The target is a dinitrogenase iron-molybdenum cofactor biosynthesis domain-containing protein from Flavobacteriaceae.

Target sequence: MNVIIPVEDLEKDKSTLAKGFHNTNYACIYNTLNGNYEWLSTSKISTSEDNLSLALKRKGIYTIITSHMPYLALRLFKESGLSVYKSKGKNLEENIDLFLKNELDTFSPQIQFKASSCSSSCSSCDTSCN

Starting minibinder: SDEYRPGMTPREWLLEILRSIRDTLKARDVGAEELERMLDFARENARELPFFKMFLDIASDTLVVEGDAELAKAMAVDFADEVLQ

All structures and binding effects here are computed predictions, not experimental measurements.

## Variant 1: E82R

Q: How does E82R change predicted affinity for the target?

A: It probably lowers it. In binder helix 4, E82 lies against target H68 and P70, whereas arginine leaves the binder without a reliable placement. A longer, positive side chain may suit this loop poorly.

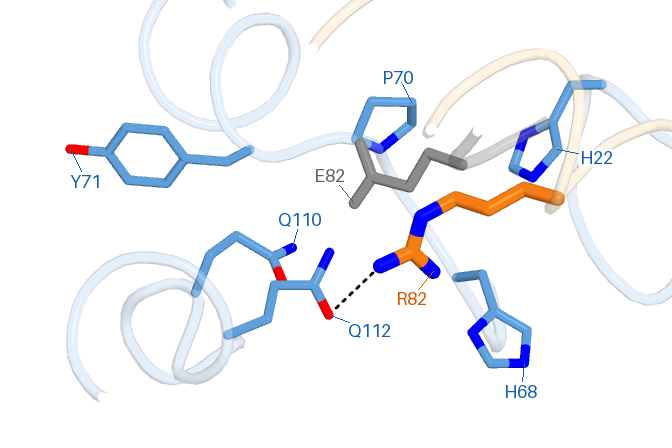
E82R near target H68, P70 and Y71, with the old side chain gray, the new one orange and target residues blue. Only one of the repeated predictions is pictured each time, with dashes for its possible hydrogen bonds; the discussion ignores those that don't recur across predictions.

## Variant 2: D81E

Q: Up, down, or flat: where does D81E send predicted binding?

A: About flat. Neither acid makes lasting target contact from this helix 4 position, and the starting sequence remains the working design.

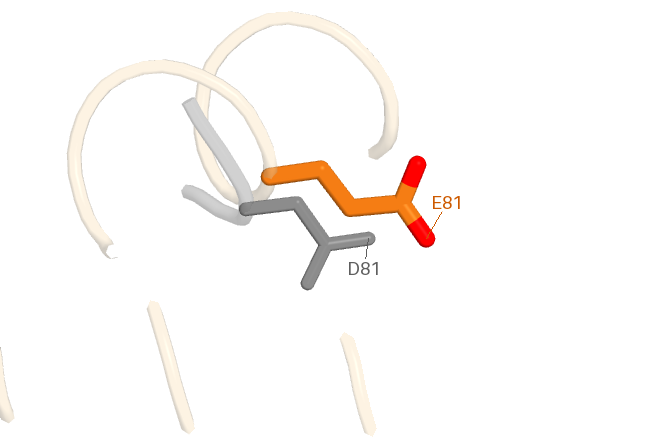
D81E, with no target residue close enough to draw.

## Variant 3: D78Q

Q: Can you tell me whether D78Q improves or worsens modelled binding?

A: It improves it, and Q78 joins the working design. The substitution removes a negative charge from helix 4, but neither residue steadily touches the target here, so contacts do not explain the gain.

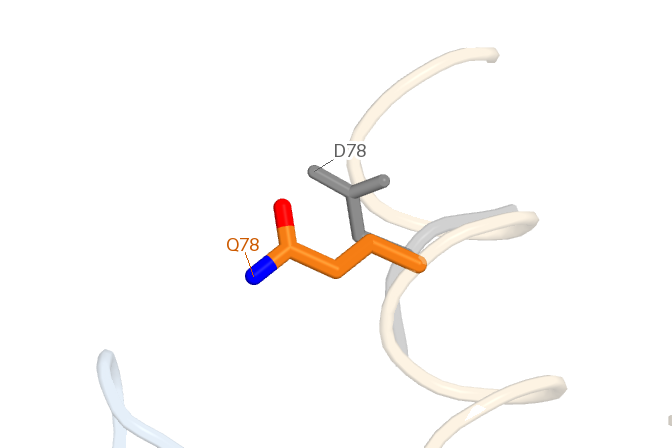
D78Q, with no target residue within drawing range.

## Variant 4: F51V

Q: Would you say F51V raises predicted binding?

A: It doesn't; it lowers it sharply. From binder helix 3, F51 nestles among target F21, H22, T42, I45, L52 and F77, with a backbone hydrogen bond to H22. Valine yields no dependable pose, probably because it is too small to fill this largely hydrophobic pocket.

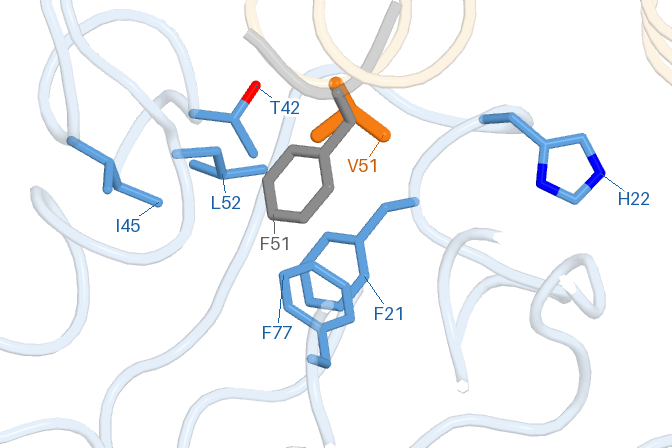
F51V among target F21, H22, T42, I45, L52 and F77.

## Variant 5: R47Q

Q: How does R47Q change computed affinity?

A: It probably leaves it unchanged. Binder loop residue R47 has no persistent target contact, and glutamine only grazes target S48. The working design keeps arginine.

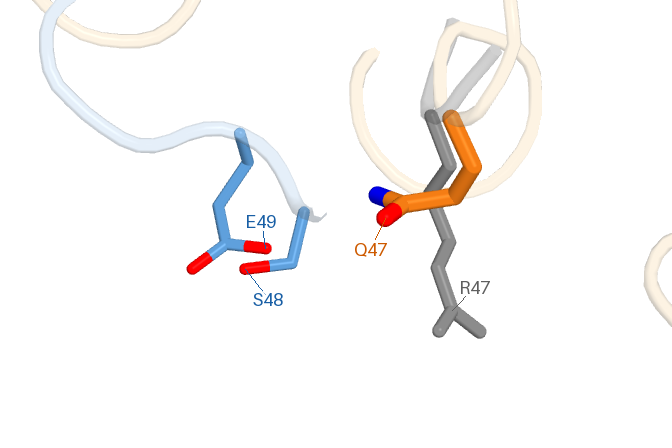
R47Q beside target S48 and E49.

## Variant 6: F52Y

Q: Up, down, or flat: how does F52Y affect modelled binding?

A: Far down. F52, in binder helix 3, rests on target H22, and with tyrosine the docking becomes uncertain. The added hydroxyl may lack room or a hydrogen-bonding partner.

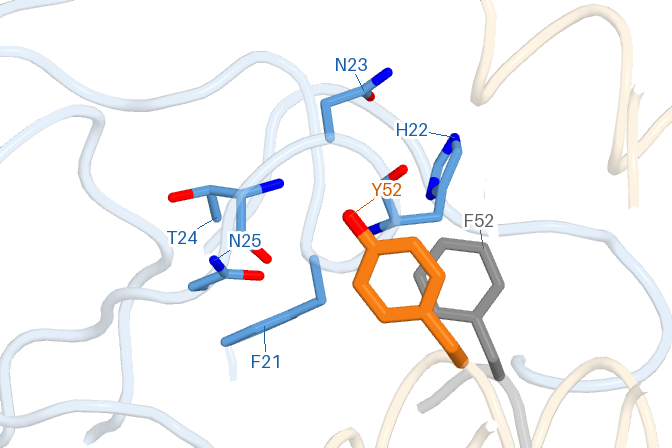
F52Y near target F21, H22, N23, T24 and N25.

## Variant 7: P50V+E82H

Q: Does P50V+E82H improve or worsen predicted binding?

A: It worsens it greatly. Binder P50, in helix 3, contacts target T42, while binder E82 meets target P70. The variant cannot be placed reliably. Losing proline's rigidity or glutamate's charge could be responsible, and the pair does not separate them.

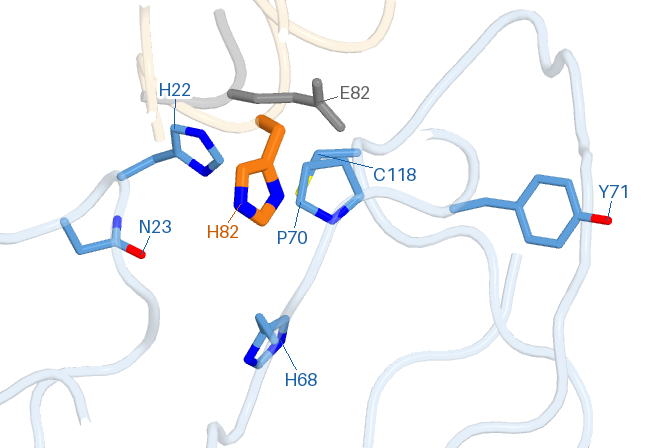
E82H near target H68, P70 and Y71.

## Variant 8: F52L

Q: Does F52L raise computed binding?

A: It doesn't; it lowers it. Leucine keeps the position hydrophobic but removes the ring that meets target H22, and no clear pose emerges. Since tyrosine also fares poorly, the site seems to prefer an aromatic ring without a polar tip.

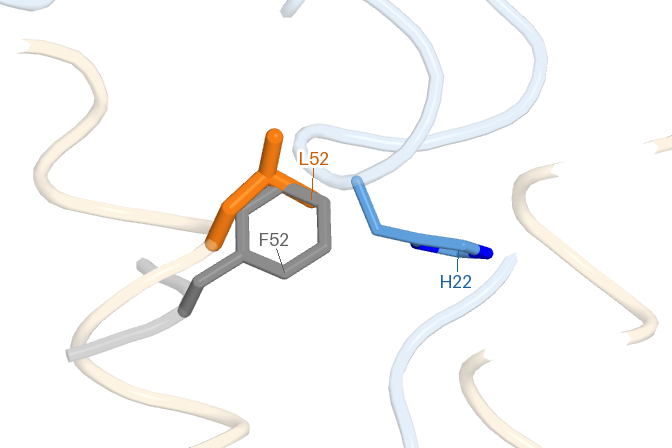
F52L beside target H22.

## Variant 9: F51W

Q: How does F51W change predicted affinity?

A: It probably lowers it. Tryptophan keeps phenylalanine's contacts, including the backbone hydrogen bond, and also reaches target L56, I64 and M69. Contacts alone do not explain the loss, but the larger ring may strain a pocket that valine underfills.

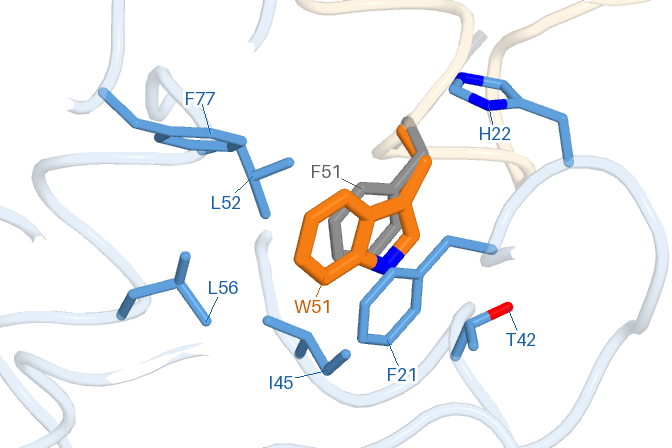
F51W among target F21, H22, T42, I45, L52, L56 and F77.

## Variant 10: P50L

Q: Up, down, or flat: what does P50L do to expected binding?

A: Steeply down. Proline sits against target T42, while leucine gives no trustworthy arrangement. As with the variant containing P50V, the binder may miss the compact, rigid ring next to its F51.

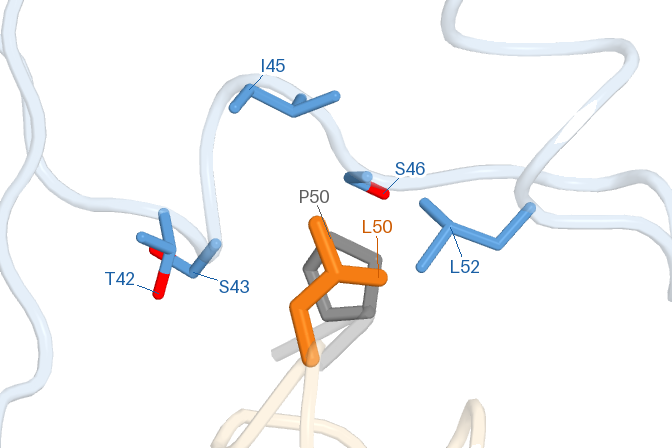
P50L near target T42, S43, I45, S46 and L52.

## Variant 11: I58K+V83A

Q: Can you tell me whether I58K+V83A improves or worsens modelled binding?

A: It worsens it. Binder I58, in helix 3, touches target L76, and binder V83, in helix 4, touches target H22. With both replaced, the pose is doubtful. A charge beside leucine, reduced packing on histidine, or both could account for this.

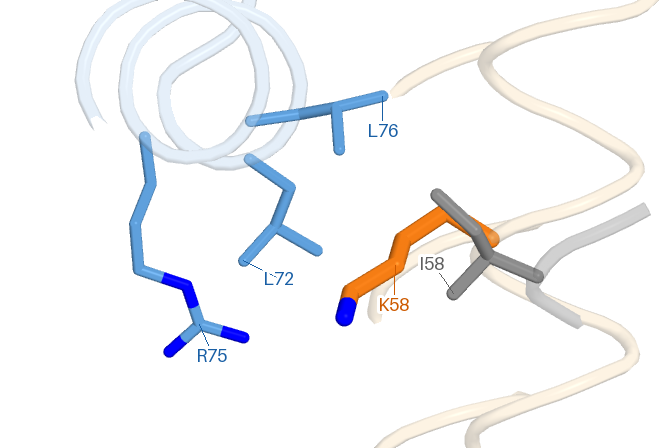
I58K near target L72, R75 and L76.

## Variant 12: R11S

Q: Would you say R11S raises predicted binding?

A: It doesn't; it lowers it. From binder helix 1, R11 lies along target N23 and T24 and hydrogen-bonds to N25. Serine is probably too short to reach this polar loop, and the variant's placement is unresolved.

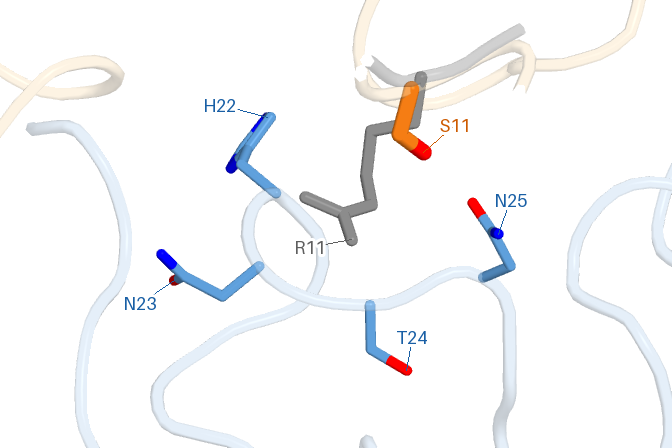
R11S laid onto the earlier design's pose, near target H22, N23, T24 and N25.

## Variant 13: I58S

Q: How does I58S change computed affinity?

A: It probably raises it, and S58 enters the working design. Serine still contacts target L76, but the interface shifts. Binder P50 gains target S43, while binder F51 trades target T42 and I45 for M69 and P70 and loses its backbone hydrogen bond to H22. A small side chain may let helix 3 settle in a way that isoleucine or lysine would not.

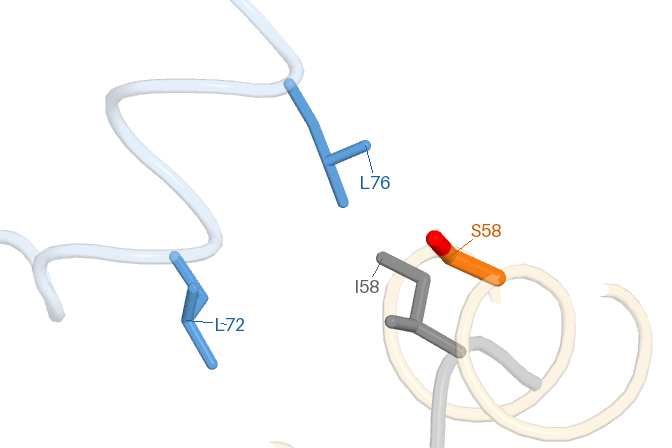
I58S beside target L72 and L76.

## Variant 14: E48N+F55A

Q: Up, down, or flat: how does E48N+F55A affect predicted binding?

A: Far up, and both substitutions are carried forward. Binder loop position 48 only brushes target S43, before and after. In helix 3, alanine keeps phenylalanine's contact with target L72.

The earlier shift also reverses: binder F51 regains target T42, I45 and the hydrogen bond to H22 while leaving M69 and P70, and binder P50 leaves target S43. Less bulk at position 55 may help the helix seat, though removing the charge at 48 could also contribute.

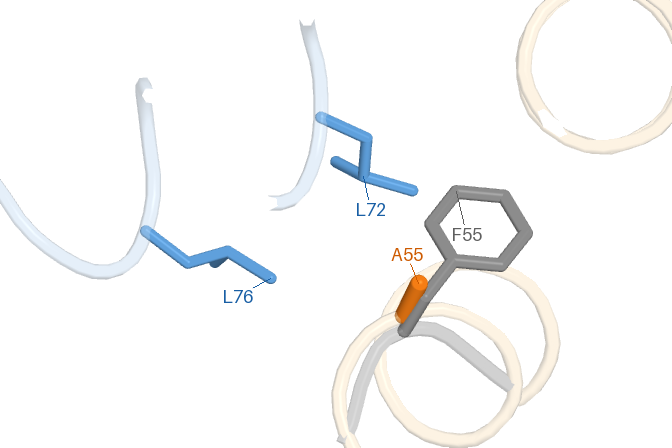
F55A beside target L72 and L76.

## Variant 15: E82D

Q: Does E82D improve or worsen modelled binding?

A: Neither; it looks neutral, so E82 stays. Both acids rest on target P70 and hydrogen-bond to the backbone of target Y71. Given the arginine and histidine variants, the carboxylate seems to matter more than its exact reach.

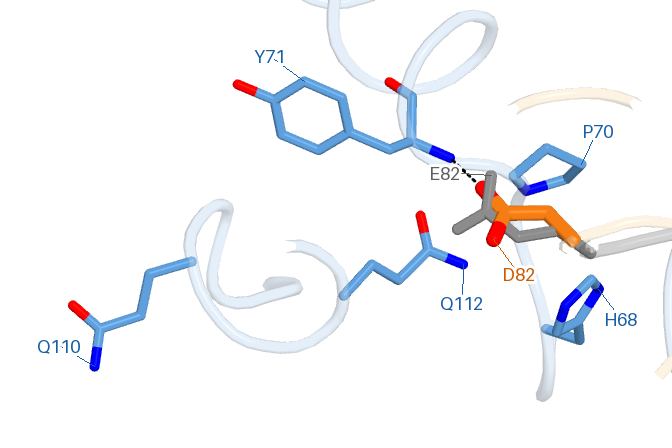
E82D near target H68, P70 and Y71.

## Variant 16: K53H+A55W

Q: Does K53H+A55W raise predicted binding?

A: It doesn't; it lowers it greatly. In binder helix 3, histidine still touches target S48 but loses lysine's hydrogen bond to that residue's backbone. Tryptophan keeps alanine's contact with target L72, while binder S58 parts from target L76. Renewed bulk may wedge the helix away, but neither substitution is tested alone.

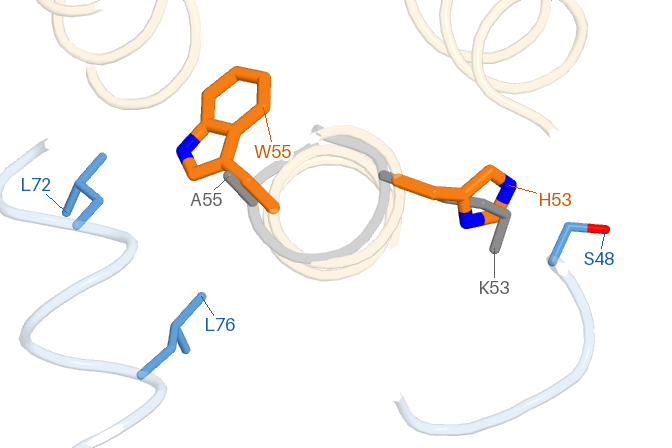
K53H+A55W near target S48, L72 and L76.

## What this target wants

The best design overall carries E48N+F55A+I58S+D78Q and is predicted to bind far better than the start, with a confidently modelled interface.

Final sequence: SDEYRPGMTPREWLLEILRSIRDTLKARDVGAEELERMLDFARENARNLPFFKMALDSASDTLVVEGDAELAKAMAVQFADEVLQ

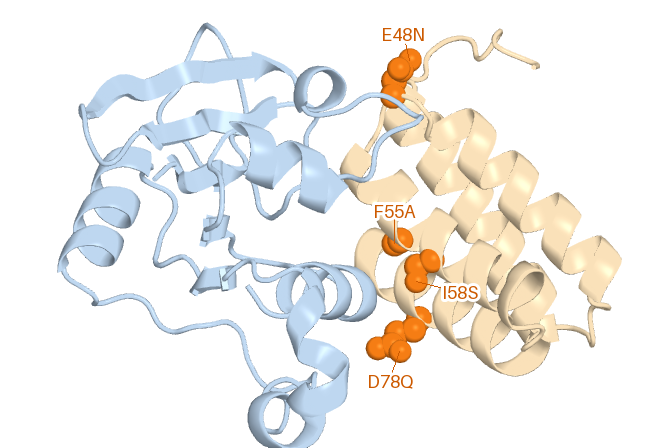
The whole final complex, with the target pale blue, the binder pale orange and side chains that differ from the start as orange spheres.

The predictions favor a closely fitted hydrophobic center on binder helix 3. Phenylalanine at 51 fills the pocket around target F21, I45, L52 and F77, phenylalanine at 52 meets target H22, and proline at 50 lies against target T42 and L52. Binder M54, M75 and F79 add nonpolar contacts, although no variant tests them. Facing target L72 and L76, small residues are favored: serine at 58 and, on evidence from paired substitutions only, alanine at 55.

Around that center, the predictions favor arginine at 11 to reach target N25, an acid at 82 for the backbone of target Y71, and probably lysine at 53 for the backbone of target S48. Glutamine is preferred to aspartate at 78 and touches target Y71 in the final complex.

They disfavor shrinking or enlarging binder F51, adding a hydroxyl to F52 or removing its ring, replacing P50, shortening R11 and reversing the charge at 82. Bulky side chains at 55 and 58 also appear best avoided.